# Step-by-step mutations in a two-helix minibinder against a rhodanese-like domain

The target is a rhodanese-like domain-containing protein from Bacteroidota.

Target sequence: MRNVNQEEWRELIANDSNATIIDVRTPQEWNAGIIEGSILINIQNAAGYINDVKNLNLSNNFYLYCRSGGRSQMGCQILESLGVENTFNLQGGIMMWNGKIVSSSNK

Starting binder sequence: HKKEKLIKLIEEVVKEFFKFTDPLEEIEEELKKNPPSGGSPDGKPIIDYVNSIRQAIYYIIIAIFLRILKIMKQ

Predicted structure:
Amino acid sequence: MRNVNQEEWRELIANDSNATIIDVRTPQEWNAGIIEGSILINIQNAAGYINDVKNLNLSNNFYLYCRSGGRSQMGCQILESLGVENTFNLQGGIMMWNGKIVSSSNK
Amino acid sequence: HKKEKLIKLIEEVVKEFFKFTDPLEEIEEELKKNPPSGGSPDGKPIIDYVNSIRQAIYYIIIAIFLRILKIMKQ
Repeated sequence: MRNVNQEEWRELIANDSNATIIDVRTPQEWNAGIIEGSILINIQNAAGYINDVKNLNLSNNFYLYCRSGGRSQMGCQILESLGVENTFNLQGGIMMWNGKIVSSSNK
Repeated sequence: HKKEKLIKLIEEVVKEFFKFTDPLEEIEEELKKNPPSGGSPDGKPIIDYVNSIRQAIYYIIIAIFLRILKIMKQ
């Protein structure tokens, strides 16, 4: 797992044709907006998180965020236990994000 | 089924841990914005103690997730 700032995050994703972006926050938090292209998976639903990520392409690079970076750090460690080689955690979370925010209903 | 009931019980335990760690994260954010004047007696800022408690609970949550994964594979 690699902690990256939002500038590194944007650069890595822009150069990655196999990026999977996951918002691991709660549905209530999604209503306030998400980073464009995010898959929405509530990590607090433990078996649901495991099942949902196992249905993704685990050979992809995974980019996770939450509000401040703690929950998404856990999400990265769980993905690595499932065999994902490269996980990236957004340092400071969406709280410090200065990029594009979109509505979760337009996803 | 006993396996499904066990997983569901463990999920409720995980949710209870998040109810504890979410407020700790908010406290840490506030302490970053408004650091208290004066240190603790052992020289560590209070934010380091709050962060250490939250991280310890996160390790417990990770261990629980890995246990759920093993149960699901049975």

Nothing here was measured: the structures are computed models, and every statement about binding is a prediction derived from scoring those modelled interfaces.

## Step 1: E25A

The first template was the starting design itself. Its E25, on helix 1, formed a salt bridge with the target's R67 and a hydrogen bond with S68. The mutation cut this side chain back to alanine's methyl group.

In silico, the E25A variant's affinity declined sharply relative to the template, so E25 was kept. The model did not settle on a reliable pose, which means no new contacts can be read. The likely reason is charge: alanine can neither pair with an arginine nor hydrogen-bond through its side chain.

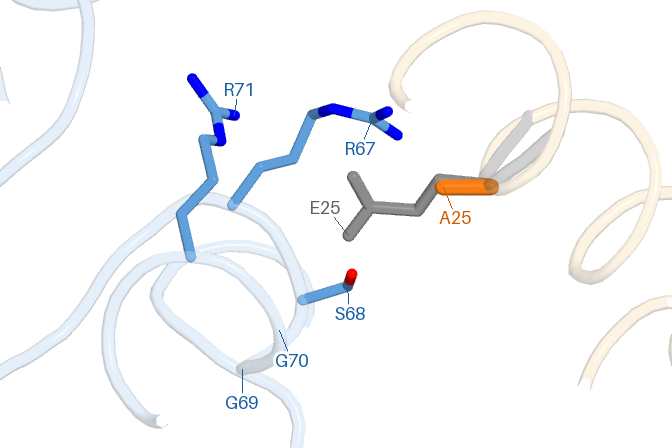
E25A laid onto the earlier design's pose, with the old side chain in gray, the new one in orange and target residues R67, S68, G69, G70 and R71 in blue. Each close-up shows one of several predicted models, with close polar atoms joined by dashes; the description keeps to bonds found in a majority of the models.

## Step 2: T21A, E29I and F65Y

Three mutations came together. On helix 1, T21 had no steady contact with the target, while E29 formed a salt bridge with R67 and packed against M95. On helix 2, F65 sat among I43, A46, Y49, I50 and I78 of the target.

T21A, E29I and F65Y together, compared with the template, were predicted to enhance affinity for the target. All three were carried forward.

A21 still touched nothing steadily. I29 gave up the salt bridge but packed on both R67 and M95. Y65 kept all of F65's packing and added a hydrogen bond to the backbone of I43, while the binder's I68 lost its contact with A47. The added hydrogen bond is a plausible contributor, but the three mutations were never separated.

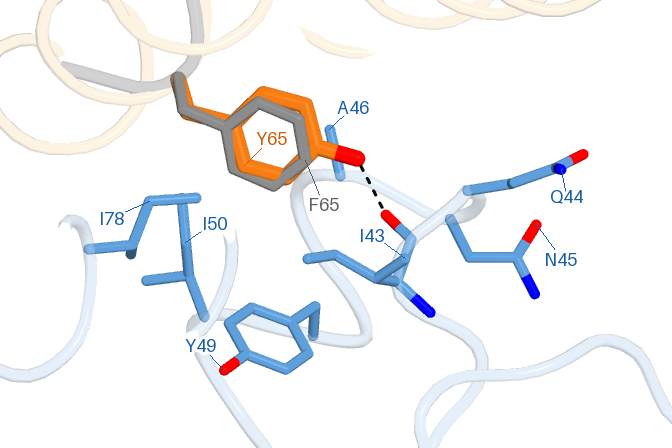
F65Y, shown with target residues I43, Q44, N45, A46, Y49, I50 and I78.

## Step 3: E11I, R54H and Y58Q

E11, on helix 1, hydrogen-bonded to the backbone of the target's A47 and packed against that residue. On helix 2, R54 only grazed G70, and Y58 packed on G70 and M74.

Predicted affinity class for the E11I, R54H and Y58Q combination: badly compromised. The template did not change.

I11 made only light contact with Q44, N45, A46 and A47, H54 brushed M74, and Q58 held on to M74 but not G70. Isoleucine cannot make E11's hydrogen bond, and glutamine lacks tyrosine's ring. Either could have contributed, and the trio doesn't say which mattered more.

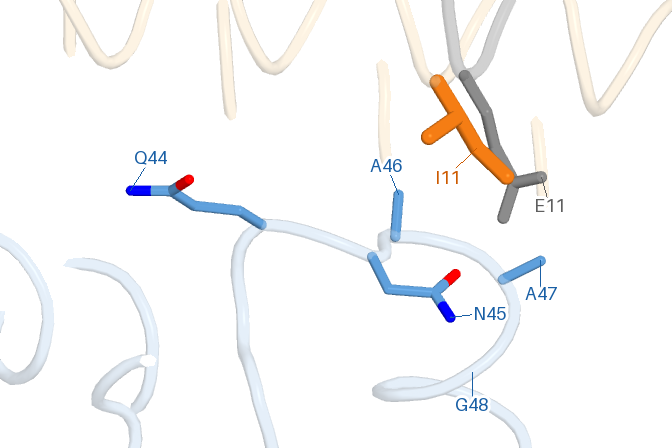
E11I, shown with target residues Q44, N45, A46, A47 and G48.

## Step 4: E26F and Y58T

In the template, E26 on helix 1 formed a salt bridge with the target's R67. Y58 on helix 2 packed on G70 and M74, as before. Here the acid became a phenylalanine and the tyrosine a small threonine.

Now, when it comes to E26F with Y58T, predicted binding to the target got much worse, and both mutations were dropped. The modelled pose was too uncertain to show what either new residue touched. One likely factor is that phenylalanine has no charge to offer R67, though the loss of the tyrosine ring may have hurt as well.

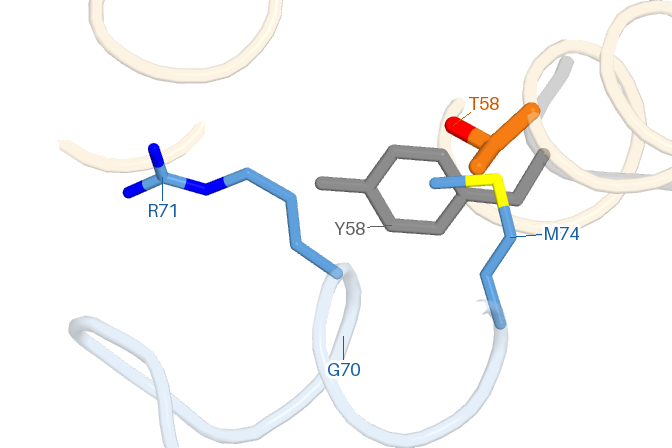
Y58T laid onto the earlier design's pose, shown with target residues G70, R71 and M74.

## Step 5: E11Y and I68T

E11 was again the residue hydrogen-bonded to the backbone of A47. I68, on helix 2, packed against the target's I50.

Change: E11Y plus I68T. Predicted effect on the binder's hold on the target: looser. The template stood.

Y11 packed on A46 and A47, so that end of helix 1 still had contact. T68 had none that was steady. Threonine is smaller and more polar than isoleucine, which probably suits a greasy neighbor like I50 less well. This pair alone can't prove that I68T was the culprit.

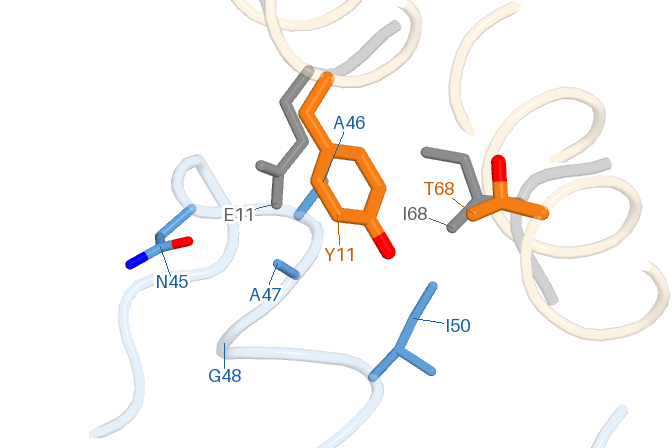
E11Y and I68T, shown with target residues N45, A46, A47, G48 and I50.

## Step 6: F18L

F18, on helix 1, packed on the target's Q44 and M74. Leucine is also hydrophobic, but it has no aromatic ring.

The F18L variant looked like a worse binder than the template in the predictions, so F18 stayed.

L18 kept Q44 and lost M74. E11 also stopped packing on A47. New contacts appeared elsewhere (Q55 with Q73, I68 with A47, L69 with K54), yet they did not make up the difference. The likely reason is that leucine offers less surface than a phenyl ring for covering M74.

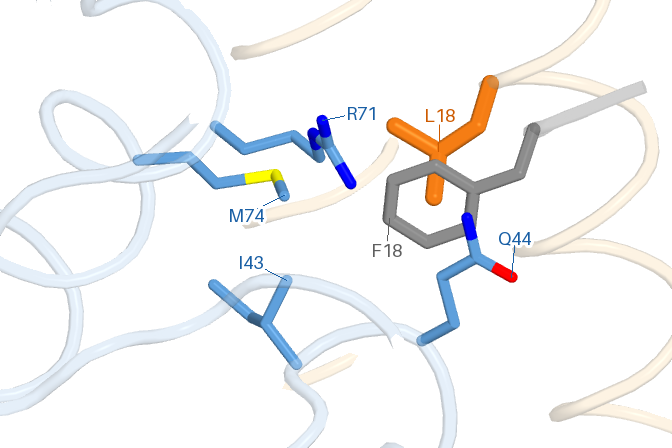
F18L, shown with target residues I43, Q44, R71 and M74.

## Step 7: E11I and Y58I

This step put isoleucine at two positions at once: E11, with its hydrogen bond to the backbone of A47, and Y58, packed on G70 and M74.

In silico, the E11I and Y58I variant's affinity declined steeply relative to the template. Neither mutation was kept. No trustworthy pose emerged, so the contacts can't explain the result. Isoleucine does lack both the acid group of E11 and the ring of Y58, and either loss might matter.

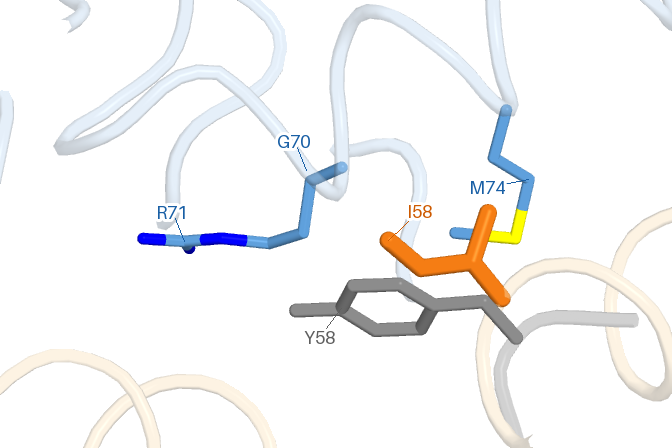
Y58I laid onto the earlier design's pose, shown with target residues G70, R71 and M74.

## Step 8: E11F and K15H

E11 was changed once more, this time to phenylalanine. One turn further along helix 1, K15 lightly touched Q44 and N45 and became histidine.

E11F with K15H, compared with the template, was predicted to preserve affinity for the target. With no gain to justify a switch, the template was left alone.

F11 packed on A46 and A47, and H15 still grazed Q44. F18 picked up I43, while I62 lost M74. Hydrophobic contact from the large ring may have offset the lost hydrogen bond, so E11's acid does not look strictly essential.

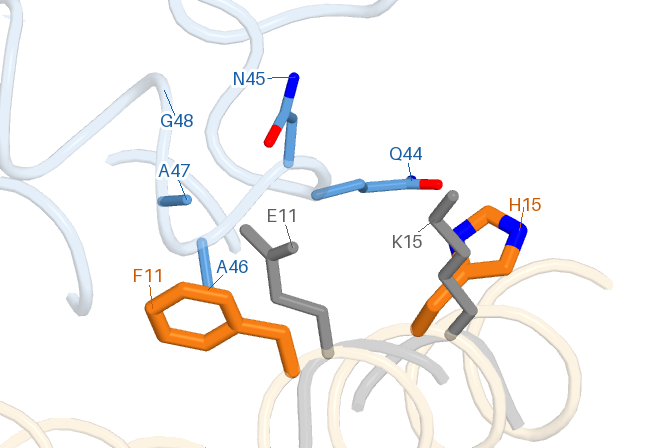
E11F and K15H, shown with target residues Q44, N45, A46, A47 and G48.

## Step 9: I68A

This was I68 by itself, the helix 2 residue packed on the target's I50, trimmed to alanine.

Predicted affinity class for I68A: compromised. Isoleucine was retained.

A68 had no steady contact with the target, and Y65 no longer packed on Y49. The likely reason is size, since alanine is too small to replace isoleucine's packing on I50. This also makes I68T a likelier source of the trouble in step 5.

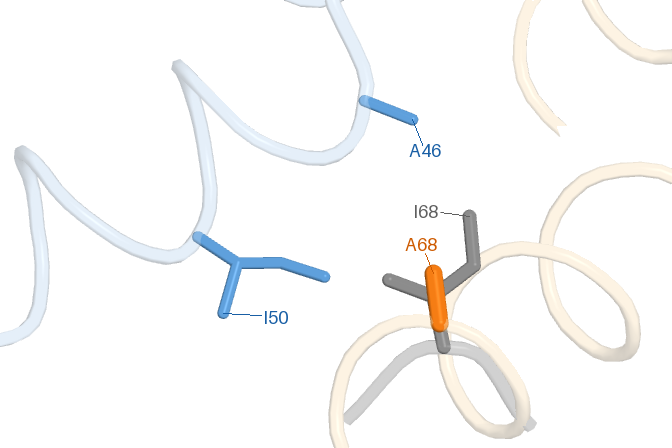
I68A, shown with target residues A46 and I50.

## Step 10: V14I, E25P and Y58F

V14, on helix 1, packed on the target's A46. E25 hydrogen-bonded to S68 and, in this template, formed its salt bridge with R71. Y58 packed on G70 and M74.

Now, when it comes to V14I, E25P and Y58F together, predicted binding got far worse. None was carried forward.

The binder also docked differently, so contacts compare only loosely. I14 stayed on A46, P25 packed on R67, and F58 met M74 and I78. Proline cannot supply glutamate's charge, and it tends to disrupt helices, which makes E25P a reasonable suspect but not a proven one.

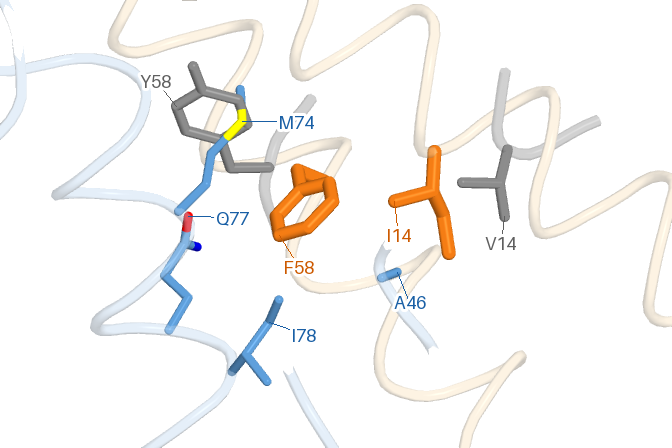
Y58F and V14I, with the old binder laid onto the new pose and target residues A46, M74, Q77 and I78.

## Step 11: R54M and Y65W

R54 brushed G70 from helix 2. Y65, gained in step 2, hydrogen-bonded to the backbone of I43 and packed on I43, A46, Y49, I50 and I78.

Change: R54M plus Y65W. Predicted effect on the binder's hold on the target: much looser. Y65 and R54 both stayed.

M54 made no steady contact. W65 packed on the same five residues but lacked the hydrogen bond to I43. That loss, or tryptophan's extra bulk, may explain the drop, although R54M could have played a part.

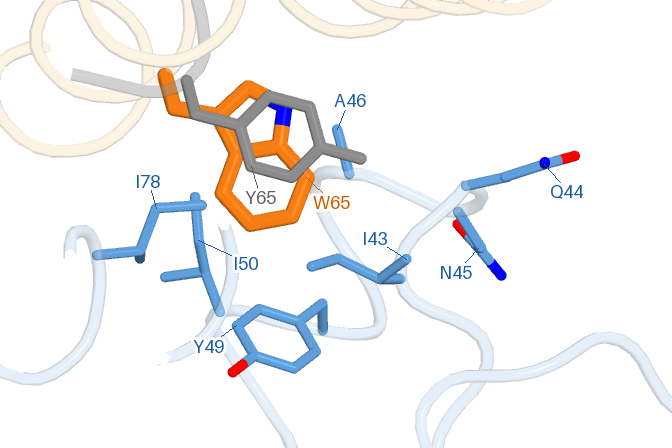
Y65W, shown with target residues I43, Q44, N45, A46, Y49, I50 and I78.

## Step 12: I61E

I61, on helix 2, packed against the target's M74. The mutation replaced this hydrophobic side chain with a charged one.

The I61E variant looked like a much worse binder than the template in the predictions, and it was rejected. Its pose could not be modelled reliably. The probable reason is polarity: a carboxylate gains little from sitting against methionine and pays a cost for losing water.

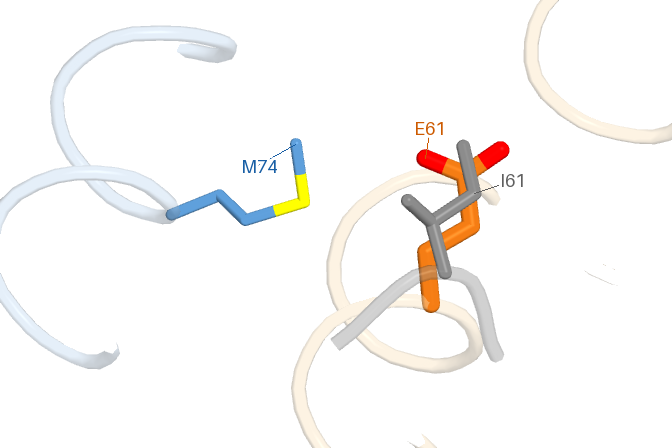
I61E, shown with target residue M74.

## Step 13: F18Y

F18 still packed on Q44 and M74. Tyrosine keeps the ring and adds a hydroxyl.

In silico, the F18Y variant's affinity improved over the template, and Y18 was carried forward.

Y18 packed on the same two residues. L66 gained I78, while E11 lost its packing on A47 and Y65 lost Y49. No new hydrogen bond from Y18 appeared, so the contacts don't really explain the gain. They do fit the idea that an aromatic ring suits this spot.

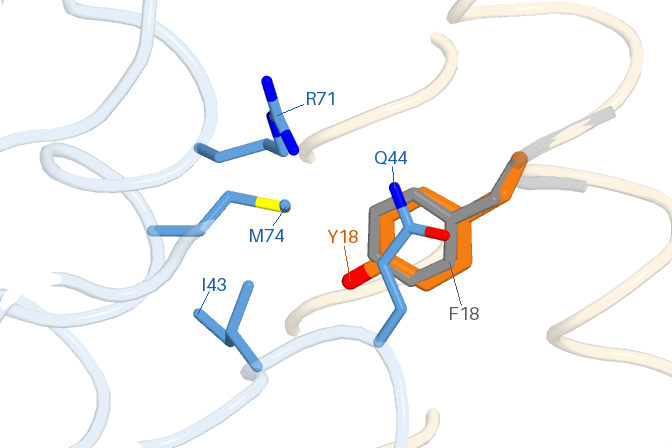
F18Y, shown with target residues I43, Q44, R71 and M74.

## Step 14: K15L and Y18L

In the new template, K15 had no steady contact with the target, and Y18 packed on Q44 and M74. Both became leucine.

K15L with Y18L, compared with the template, was predicted to reduce affinity for the target by a wide margin. Both were discarded.

L15 and L18 each packed on Q44, but M74 was lost from position 18, just as in step 6. E25 gained a hydrogen bond to the backbone of G70, and Y65 regained Y49, without rescuing the design. Losing the ring is again a likely factor.

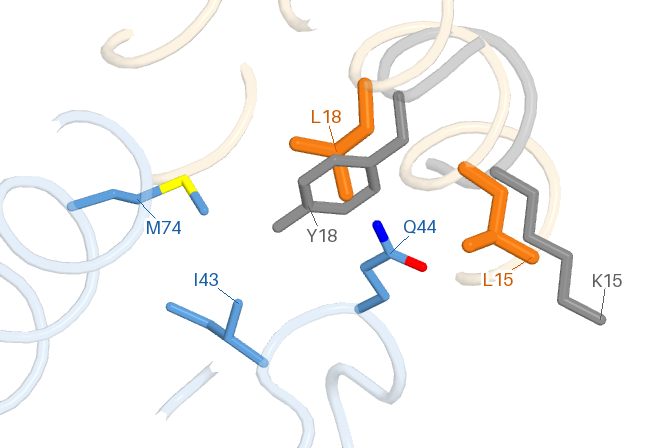
Y18L and K15L, shown with target residues I43, Q44 and M74.

## Step 15: K15L

Here the lysine at position 15, which had no steady contact with the target, was changed alone.

Predicted affinity class for K15L: compromised. K15 remained.

L15 only skimmed Q44. A greasy side chain beside a polar glutamine probably gains little, and the contacts show nothing more. The drop was smaller than in step 14, which suggests that Y18L added harm of its own there.

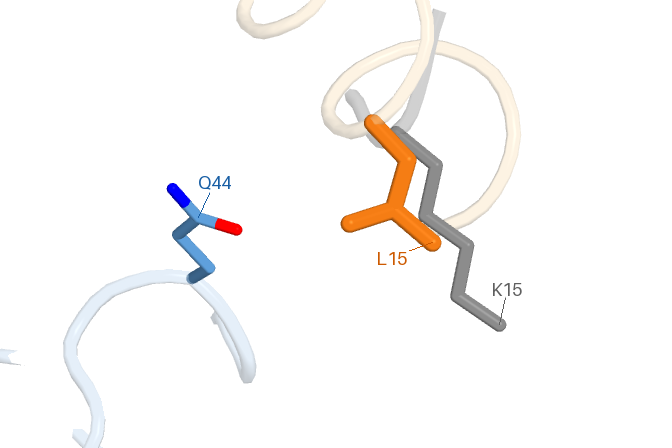
K15L, shown with target residue Q44.

## Step 16: E26D and K73N

E26 formed its salt bridge with R67 from helix 1. K73, near the end of helix 2, had no steady contact.

Now, when it comes to E26D with K73N, predicted binding to the target got better. Both were carried forward.

D26 kept the salt bridge, and N73 hydrogen-bonded to the target's K54. D22 also hydrogen-bonded to Q44, and E25 packed on R67. The new polar contact with K54 may have helped, but the two mutations were not tested apart.

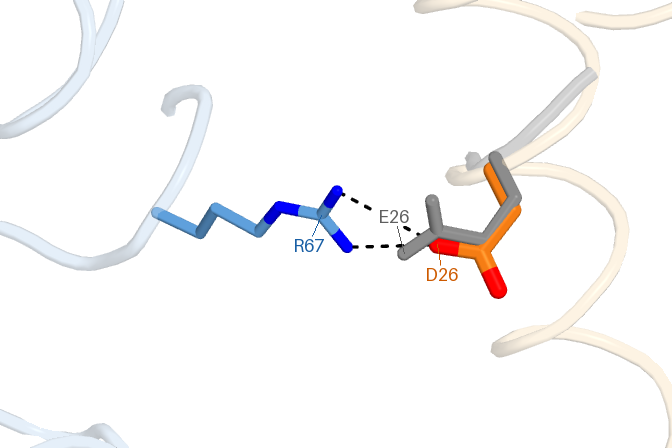
E26D, shown with target residue R67.

## Step 17: R54E, Q55K and Y58H

All three positions lie on helix 2. R54 grazed S68 and G70, Q55 grazed Q73, and Y58 packed on G70 and M74.

Change: R54E, Q55K and Y58H. Predicted effect on the binder's hold on the target: looser. The template was unchanged.

H58 kept both of Y58's contacts, while E54 and K55 had none that were steady, and L66 lost I78. The contacts don't single out a cause.

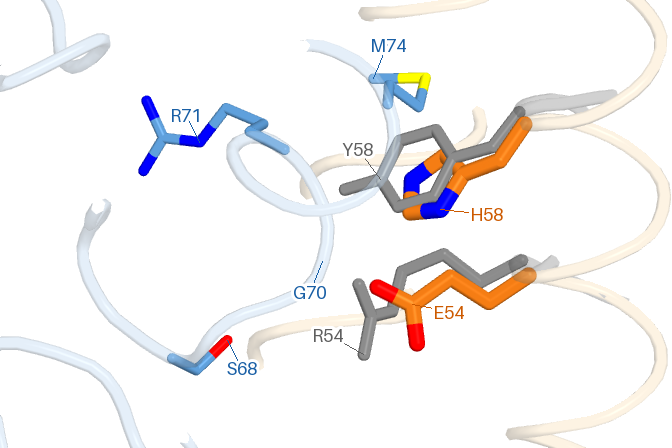
Y58H and R54E, shown with target residues S68, G70, R71 and M74.

## Step 18: L69S

L69, on helix 2, packed on the target's I50 and L82. Serine is much smaller and polar.

The L69S variant looked like neither a better nor a worse binder than the template in the predictions, so L69 stayed.

S69 still packed on I50 and hydrogen-bonded to K54, but lost L82. L66 traded I78 for S81, and M72 reached N51. The new hydrogen bond may have balanced the lost hydrophobic contact.

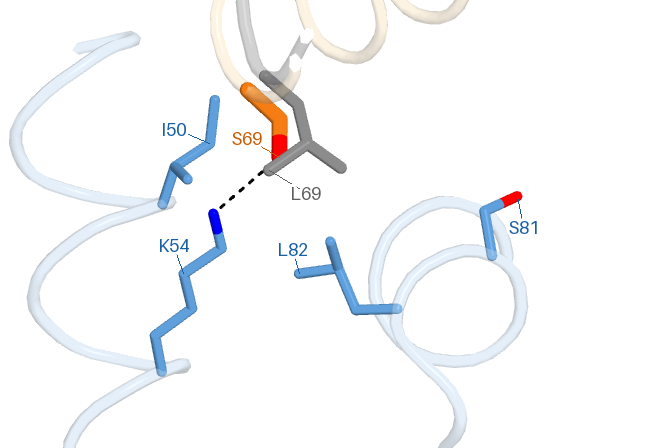
L69S, shown with target residues I50, K54, S81 and L82.

## The best design

Final binder sequence: HKKEKLIKLIEEVVKEFYKFADPLEDIEIELKKNPPSGGSPDGKPIIDYVNSIRQAIYYIIIAIYLRILKIMNQ

The best design was the one from step 16. It carries T21A, E29I, F65Y, F18Y, E26D and K73N, and it is predicted to bind far better than the starting design.

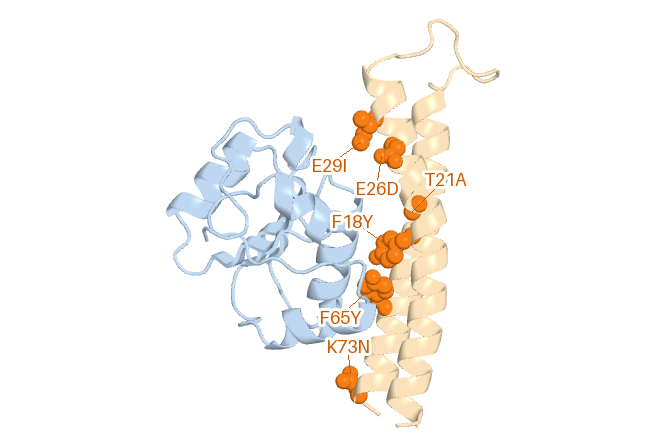
The whole final complex, with the target in pale blue, the binder in pale orange and the side chains that differ from the start as orange spheres.

## What this target wants from a binder

The predictions favor acids on helix 1 facing the target's R67 and R71. E25 is the clearest case, since alanine alone was heavily penalized. At position 26, aspartate kept the salt bridge in a successful pair.

Position 18 wants an aromatic ring near Q44 and M74: tyrosine came out ahead of phenylalanine, and leucine did poorly. Position 65 seems to want tyrosine, which pairs broad packing with a hydrogen bond to the backbone of I43, though both tests there included other mutations.

On helix 2, I68 needs its bulk against I50, and I61 should not become acidic beside M74. Y58 is best left alone: every set that replaced it did worse, although it was never tested by itself. Position 69 is more forgiving, as serine was tolerated.

Position 11 is less clear. Phenylalanine held level alongside K15H, while isoleucine appeared only in sets that failed. Leucine at position 15 is best avoided. Near K54, a polar residue such as N73 looks useful, with the caveat that it arrived together with E26D.